# Minibinder interface with bacterial tRNA (guanine-N(1)-)-methyltransferase

## The starting design

The starting design was a 77-residue minibinder that laid its first strand alongside a strand of the target, a bacterial tRNA (guanine-N(1)-)-methyltransferase. All structures and binding effects described here were computed, and none was measured.

Target sequence: MQFDVLTLFPDFFTSPLQSGLLGKALEKAIASVNLINPRDFTTDKHRRVDDEPYGGGVGMVIKPEPIFAAVESLPVLSKREVILMTPQGQPMDQALFRELTNYDQLVLICGHYEGVDERVCQLVTREVSLGDFVLTCGEIPALTLINGVIRLLPGTVGKEASLIAESFSTDLLDYPHYTRPPVFRGLAVPPVLLSGNHQAIAQWRLEQQEERTQQRRPDLWQKWQDRQPSP

Starting binder sequence: GRLDRLADMLAPSMERPAYPILMVRGRAILVKVLGVEPVRDDGEPALFITYREVDPSDESRQSEPRTVIFSPTKPNR

Modelled complex:
Amino acid sequence: MQFDVLTLFPDFFTSPLQSGLLGKALEKAIASVNLINPRDFTTDKHRRVDDEPYGGGVGMVIKPEPIFAAVESLPVLSKREVILMTPQGQPMDQALFRELTNYDQLVLICGHYEGVDERVCQLVTREVSLGDFVLTCGEIPALTLINGVIRLLPGTVGKEASLIAESFSTDLLDYPHYTRPPVFRGLAVPPVLLSGNHQAIAQWRLEQQEERTQQRRPDLWQKWQDRQPSP
Amino acid sequence: GRLDRLADMLAPSMERPAYPILMVRGRAILVKVLGVEPVRDDGEPALFITYREVDPSDESRQSEPRTVIFSPTKPNR
Repeated sequence: MQFDVLTLFPDFFTSPLQSGLLGKALEKAIASVNLINPRDFTTDKHRRVDDEPYGGGVGMVIKPEPIFAAVESLPVLSKREVILMTPQGQPMDQALFRELTNYDQLVLICGHYEGVDERVCQLVTREVSLGDFVLTCGEIPALTLINGVIRLLPGTVGKEASLIAESFSTDLLDYPHYTRPPVFRGLAVPPVLLSGNHQAIAQWRLEQQEERTQQRRPDLWQKWQDRQPSP
Repeated sequence: GRLDRLADMLAPSMERPAYPILMVRGRAILVKVLGVEPVRDDGEPALFITYREVDPSDESRQSEPRTVIFSPTKPNR
């Protein structure tokens, strides 16, 4: 999969992509990342990417011309999505990341300042949000999306079964995890996890997931119940 | 497959302002690509990539031309 990222700060993407599973995915060419700076597509001597908003207000807005020129300079692969990183967009979730794995090319537009000129939406096929908050930049949401999508690509992590068993694949929160030592500061690992009884372990894990989801995320608990067959 | 998609990203970047990320010896670097050629490396498909390491914040800071053999099955050389 190819990621073409429009960013005023290409250096933002080196360190977060270097290590671990992401770095290995790039080394294996499971994914590739190409940074495009809209400033390189300005035509004025001052290389301005931003200007004051019409109608007044504080702050600056990214001009449409550098963004259009940058996106239009890209090759178009057979399945392409053009995504604006914006708090006005669809919230990221596991279902979105799974859907995005079906594309060959994701063009990610990173906003700065008060955002981008609204006419940029003529290029955009999807608007995506990290959450109901405002950040200093679109690069953090873009990295989140890159991380979440790459993790789901074939060859990045273990077997397909481990991807299916993951949290949010079933609308449930994850079960609690324990490792050595069996007792830490008087806190014991639940005895069922030491039993070697795989059926009892699986049942305990499901019960923990259901209890946590119902208590902490009633919205996800409702989605889980809606998927269950009616009695 | 994977090498073809990587080559398809790298080749157009030689003719326009772009900063592909290249993994070289475990480092993620921003590059200016000078050439991309399909080759064989111990009988396996690979890419012979000629590049400069660049700093996008300082266009005067570029490395001399460097080369790497990029293979999805082997460490870069």

Binder Tyr19 and Ile21 formed backbone hydrogen bonds with target Leu35 and Val33, respectively. Beside this pairing, binder Met23, Ala28, Leu30 and Pro56 covered a largely helical surface running from target Pro10 to Glu27. Binder Arg2, Phe70 and Pro72 gathered around target Lys28 and Ala29, while binder Arg16 reached target Ser73.

Each mutant was compared with the working design, the best one up to that point, which was initially the starting design. All edits were to the binder, and residues belong to the binder unless marked as the target's.

## The loops and first helix

The first mutant carried glutamate in place of Ala18, phenylalanine in place of Pro56 and aspartate in place of Pro72, and was predicted to be severely damaging. No reliable bound arrangement emerged. Pro56 had rested against target Pro10 and Asp11, and Pro72 against target Lys28. Proline restricts backbone motion, so removing both may have loosened their loops.

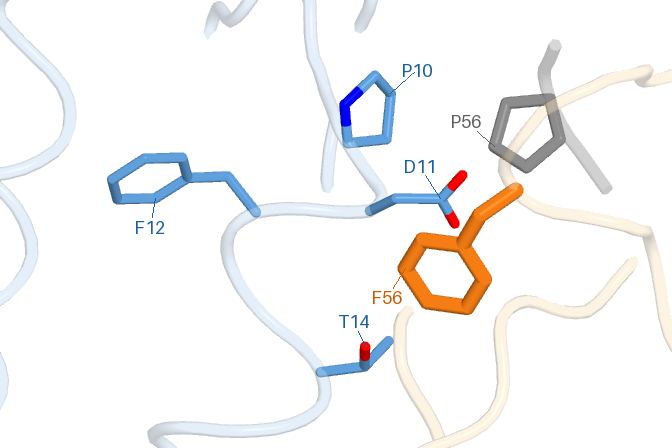
Phenylalanine in place of Pro56, overlaid on the earlier pose near target Pro10, Asp11 and Thr14, with the old side chain gray, the new one orange and target residues blue. Each close-up shows one of several predicted models, with close polar atoms joined by dashes; the description keeps to bonds found in a majority of the models.

Phenylalanine in place of Leu6, histidine in place of Arg16 and leucine in place of Pro20 were also predicted to be highly damaging. Phe6 gained contact with target Ala29 and Ser32, but the shorter His16 lost arginine's hydrogen bond to the backbone of target Ser73. Leu20, like the proline, only grazed the target strand. The lost bond was one plausible cost.

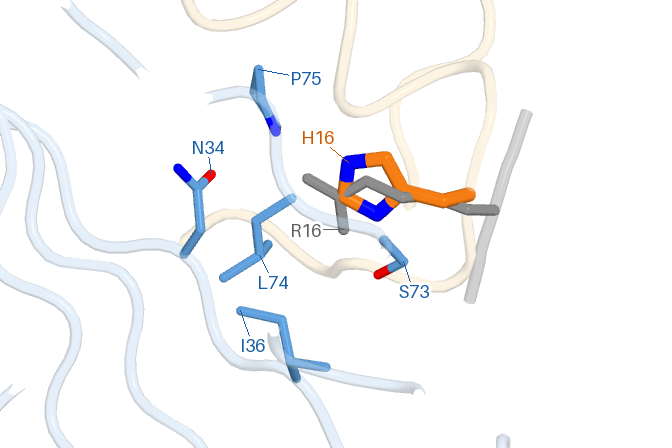
Histidine in place of Arg16, beside target Ser73, Leu74 and Pro75.

With tyrosine in place of Arg2, glutamate in place of Arg5, serine in place of Arg27 and alanine in place of Ser71, the prediction was again severely damaging. Tyr2 hydrogen-bonded to the backbone of target Glu27 rather than Lys28 and lost contact with target Ile30. The other positions had been peripheral. Removing three arginines made the binder more negative, which may have been unfavorable near target Glu27.

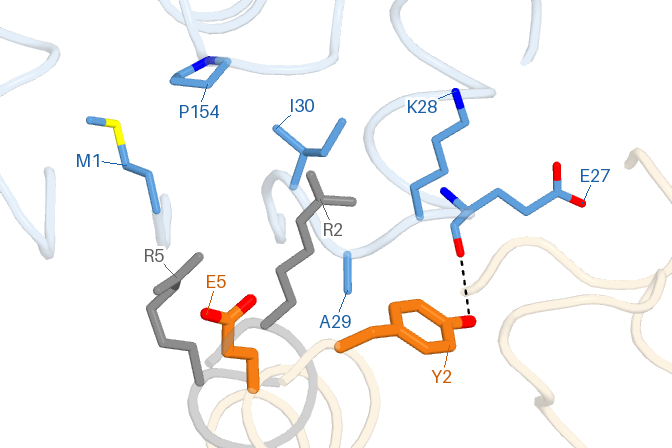
Tyrosine in place of Arg2 and glutamate in place of Arg5, near target Glu27, Lys28, Ala29 and Ile30.

## The paired strand and its neighbors

The next mutant combined isoleucine in place of Met9, leucine in place of Arg16, glycine in place of Tyr19 and aspartate in place of Gly26. It was predicted to be very damaging, and the binder could not be placed with confidence. Leucine could not supply arginine's side-chain hydrogen bond, and glycine removed the ring that had met target Pro10 and Asp40. Glycine also favors strands poorly, so the pairing with target Leu35 may have suffered.

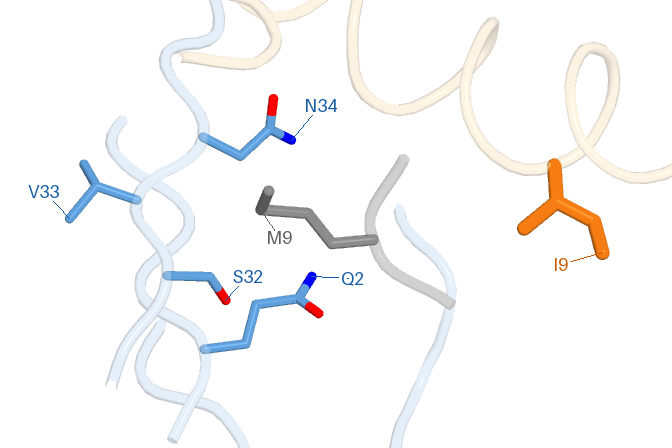
Isoleucine in place of Met9, overlaid on the earlier pose beside target Gln2, Ser32, Val33 and Asn34.

Arginine in place of both Tyr19 and Met23, serine in place of Gly26 and methionine in place of Arg27 made another set predicted to be severely damaging. Its binding position was uncertain. Met23 had lain against target Gln18, Gly23, Leu26 and Glu27, and introducing charge there and on the paired strand may have disrupted nonpolar packing.

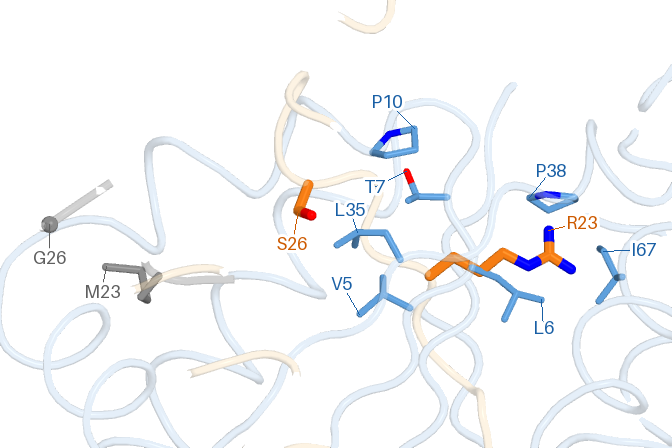
Arginine in place of Met23 and serine in place of Gly26, overlaid on the earlier pose, with target Pro10, Leu35 and Pro38 among the residues drawn.

A strongly damaging effect was predicted for proline in place of Ala18, threonine in place of Ile21 and glutamate in place of both Met23 and Pro56. No dependable complex formed in the model. Threonine offered less nonpolar surface to target Phe13, Val33 and Leu35, while the glutamates would have faced target Glu27 and Asp11, inviting repulsion.

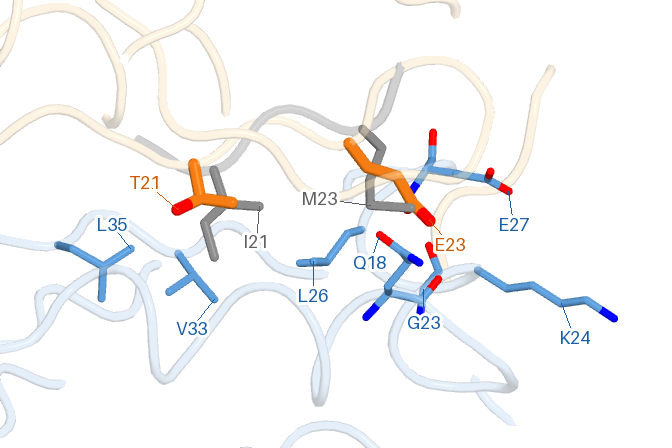
Threonine in place of Ile21 and glutamate in place of Met23, overlaid on the earlier pose near target Leu26, Glu27, Val33 and Leu35.

Leucine in place of Ile21, asparagine in place of Leu30 and alanine in place of Ser57 were together predicted to be very damaging, again leaving the pose unresolved. Ser57 had made no consistent contact, so the other positions were likelier causes. Leucine suits strands less well than isoleucine, and asparagine put a polar group where Leu30 had covered target Pro10, Asp11, Thr14 and Leu35.

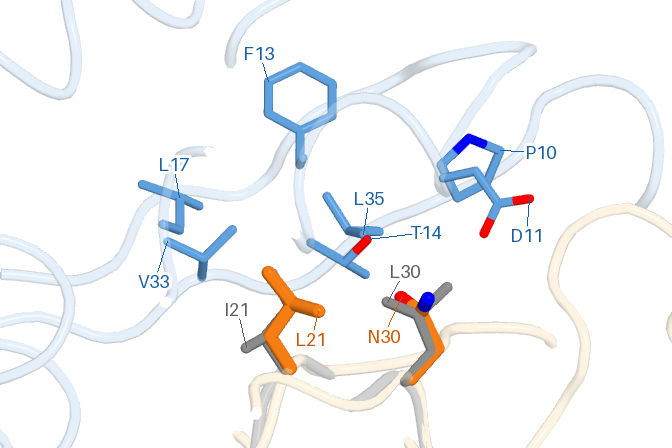
Leucine in place of Ile21 and asparagine in place of Leu30, near target Phe13, Thr14, Val33 and Leu35.

## The surfaces around target Pro10 and Leu26

Serine in place of Gly1, leucine in place of Glu59 and leucine in place of Val68 were predicted to be advantageous, and this mutant became the working design. Glu59 had sat near the like charge of target Asp40, whereas Leu59 rested against target Pro10. Tyr19 gained a backbone hydrogen bond with target Asn34, although it and Leu30 lost contact with target Pro10. Positions 1 and 68 stayed clear of the target, so relief of repulsion was a reasonable explanation, though the edit was never tested alone.

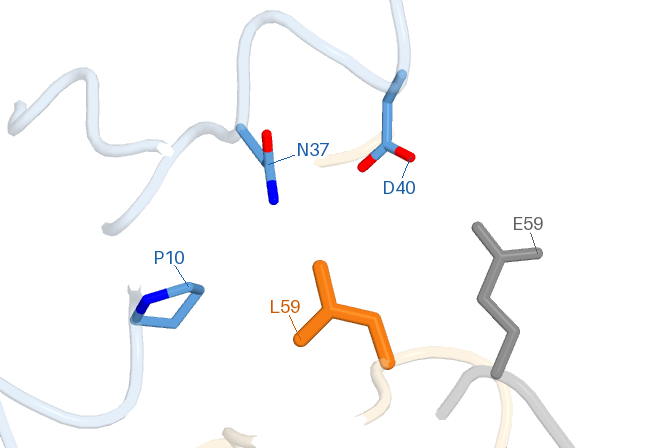
Leucine in place of Glu59, near target Pro10, Asn37 and Asp40, with the old binder overlaid on the new pose.

A mutant with alanine in place of both Met9 and Pro56, isoleucine in place of Met23 and serine in place of Pro75 was predicted to be tolerated, with no clear change, and was not kept. The smaller alanines still reached target Gln2 and Asp11, respectively. Ile23 gave up target Gln18 but retained Gly23, Leu26 and Glu27, and position 75 made no lasting contact. These sites apparently had some latitude.

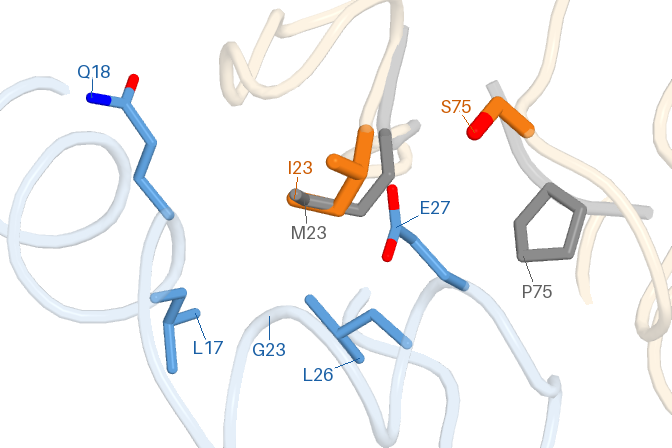
Isoleucine in place of Met23 and serine in place of Pro75, with target Gln18, Gly23, Leu26 and Glu27 shown.

Alanine in place of Pro12, serine in place of Ala18, isoleucine in place of Met23 and tryptophan in place of Phe70 were predicted to be advantageous, and all were carried into the working design. Trp70 lay against target Lys28 and Ala29 and hydrogen-bonded to the backbone of target Glu27, which phenylalanine's ring cannot do. Ile23 stayed against target Leu26 and Glu27, while Ala12 and Ser18 contributed little contact. Elsewhere, Leu59 reached target Asn37, and Arg2 lost its hydrogen bond to target Lys28. No edit could be credited individually.

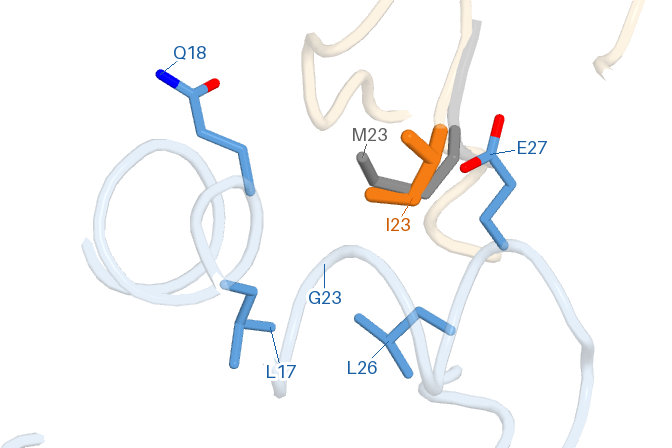
Isoleucine in place of Met23, near target Gln18, Gly23, Leu26 and Glu27.

Next came tryptophan in place of both Ser18 and Leu59, histidine in place of Gly26 and serine in place of Ala28, a combination predicted to be severely damaging. Trp18 spread across target Ile36, Ser73, Leu74 and Pro75, Ser28 added a hydrogen bond to the backbone of target Thr14, and Trp59 kept leucine's partners. Arg16 lost contact with target Leu74, but the contacts did not explain so large a decline.

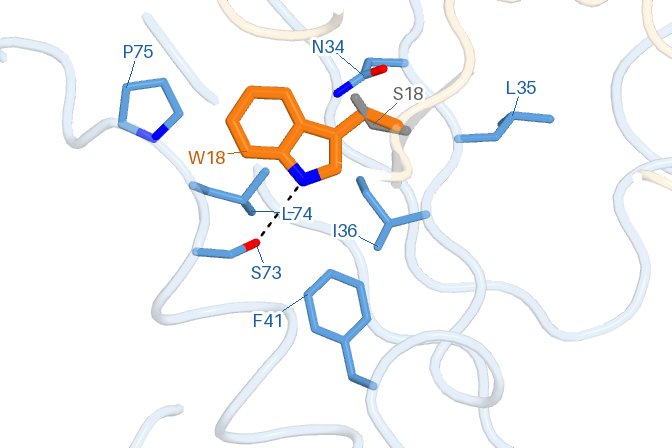
Tryptophan in place of Ser18, beside target Ile36, Ser73, Leu74 and Pro75.

The mutant with leucine in place of Arg5 and lysine in place of both Leu6 and Ile23 was predicted to be plainly damaging. Lys23 formed a salt bridge with target Glu27 and hydrogen bonds to the backbone of target Gln18 and Gly23, but left target Leu26. Lys6 still met target Ala29, and Leu5 lay away from the interface. The new polar bonds may not have repaid the cost of partly burying a charge.

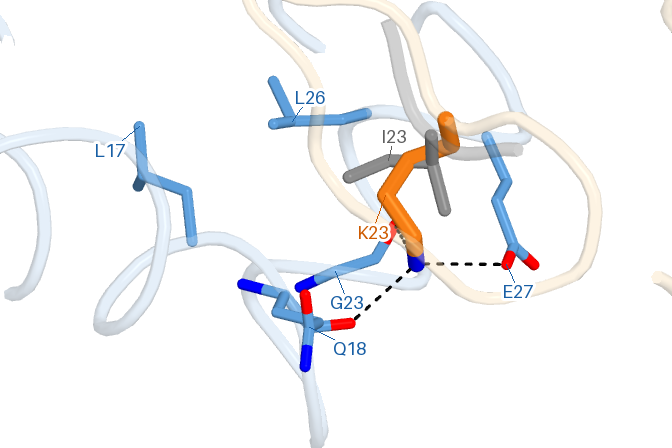
Lysine in place of Ile23, near target Gln18, Gly23, Leu26 and Glu27.

Phenylalanine in place of Met9, alanine in place of Ser18 and methionine in place of Ile23 were predicted to be tolerated, and the working design stood. Phe9 added contact with target Ser32 and Val33, and Met23 recovered target Gln18 and Gly23. Broader coverage brought no evident benefit.

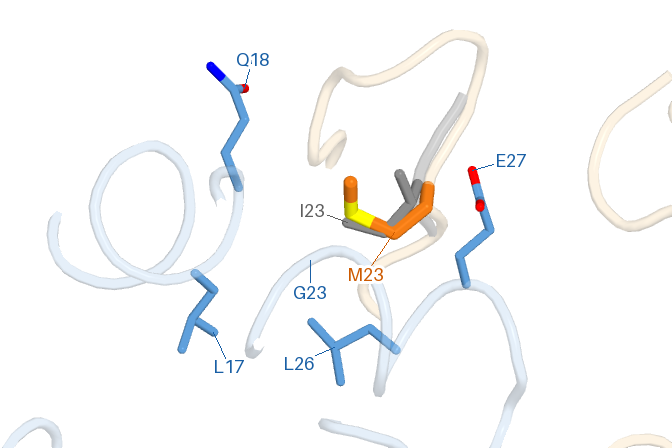
Methionine in place of Ile23, near target Gln18, Gly23, Leu26 and Glu27.

Also predicted to be tolerated, but not adopted, was the combination of alanine in place of Ser18, methionine in place of Ile23, threonine in place of Leu59 and phenylalanine in place of Trp70. Thr59 lost contact with the target, and Phe70 lacked tryptophan's hydrogen bond. Neither Leu59 nor Trp70 therefore seemed essential, although new contacts, including an Arg2 hydrogen bond to the backbone of target Pro154, may have compensated.

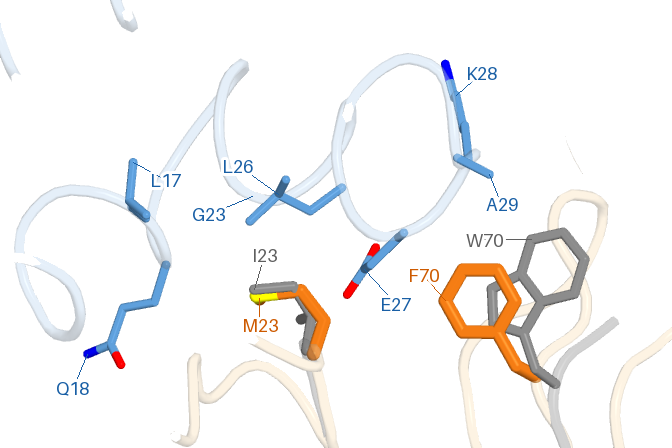
Methionine in place of Ile23 and phenylalanine in place of Trp70, near target Leu26, Glu27, Lys28 and Ala29.

## The flanks of the first two strands

Lysine in place of Pro20, valine in place of Ile23, tyrosine in place of Arg27 and asparagine in place of Leu59 were predicted to be highly damaging. Lys20 hydrogen-bonded to target Ser32, and Val23 kept isoleucine's partners. However, Asn59 only brushed target Pro10 and Asn37, and Tyr19 lost its backbone bond to target Asn34. Similar losses had been tolerated in the preceding mutant, so the contacts left this outcome unexplained.

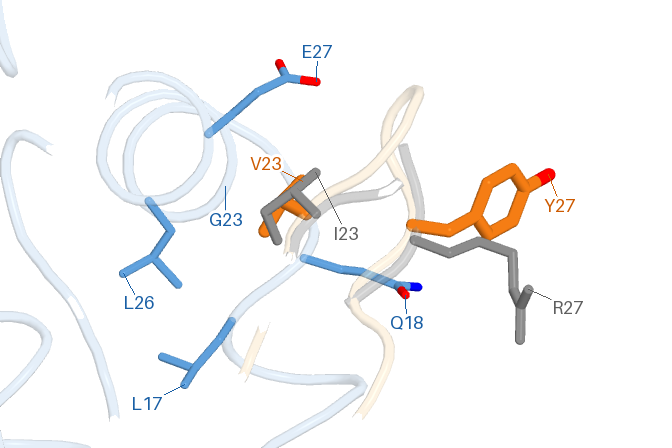
Valine in place of Ile23 and tyrosine in place of Arg27, near target Gln18, Gly23, Leu26 and Glu27.

A clearly damaging result was predicted for methionine in place of both Leu6 and Ser18, serine in place of Arg16 and valine in place of Ala28. Met18 gained contact with target Asn34 and Ile36, and Val28 kept target Thr14 and Gln18. Met6 left target Ala29, while Ser16 lost both contact with target Leu74 and the hydrogen bond to target Ser73. Arginine's reach may again have mattered.

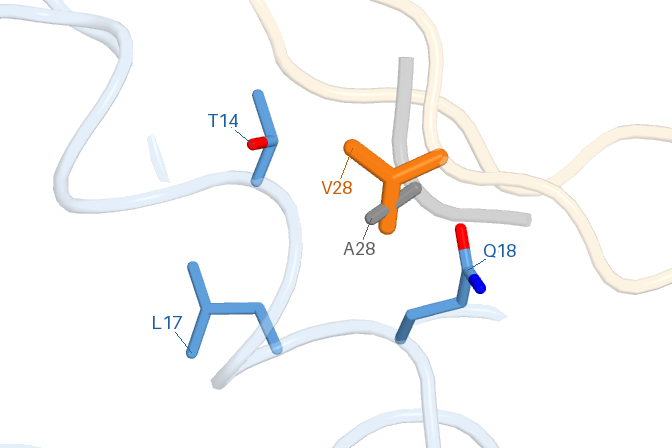
Valine in place of Ala28, beside target Thr14, Leu17 and Gln18.

## The complete interface

The best design overall carried Ser1, Ala12, Ser18, Ile23, Leu59, Leu68 and Trp70. It was predicted to be strongly advantageous relative to the start, and its interface was modelled with confidence.

Final binder sequence: SRLDRLADMLAASMERPSYPILIVRGRAILVKVLGVEPVRDDGEPALFITYREVDPSDLSRQSEPRTLIWSPTKPNR

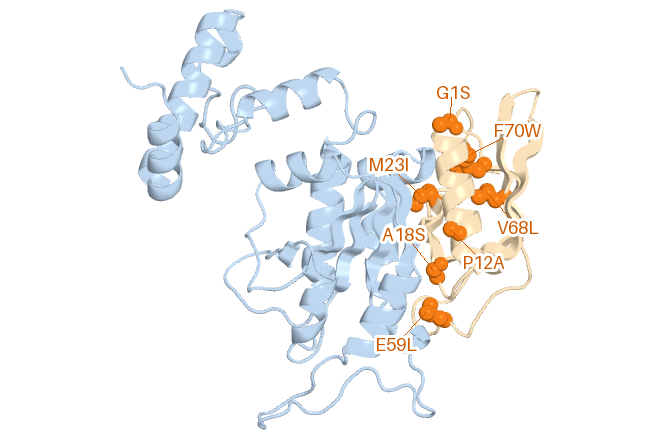
The whole final complex, with the target pale blue, the binder pale orange and side chains that differ from the start as orange spheres.

Because edits always came in groups, the preferences at individual positions remained inferences. The predictions favored keeping Tyr19 and Ile21 paired with the target strand from Val33 to Leu35, supported by nonpolar Leu30. They also favored Arg16 reaching target Ser73, a small Ala28 against target Thr14 and Gln18, and isoleucine or methionine at position 23 over target Leu26. Either phenylalanine or tryptophan suited position 70 beside target Ala29, and uncharged leucine or threonine suited position 59. Position 9 accepted nonpolar side chains from alanine to phenylalanine.

The predictions argued against charge at position 23, acidic side chains near target Asp11 or Asp40, bulky residues at position 18, and replacing Pro20, Gly26 or Arg27. Added contacts alone were a poor guide to predicted binding.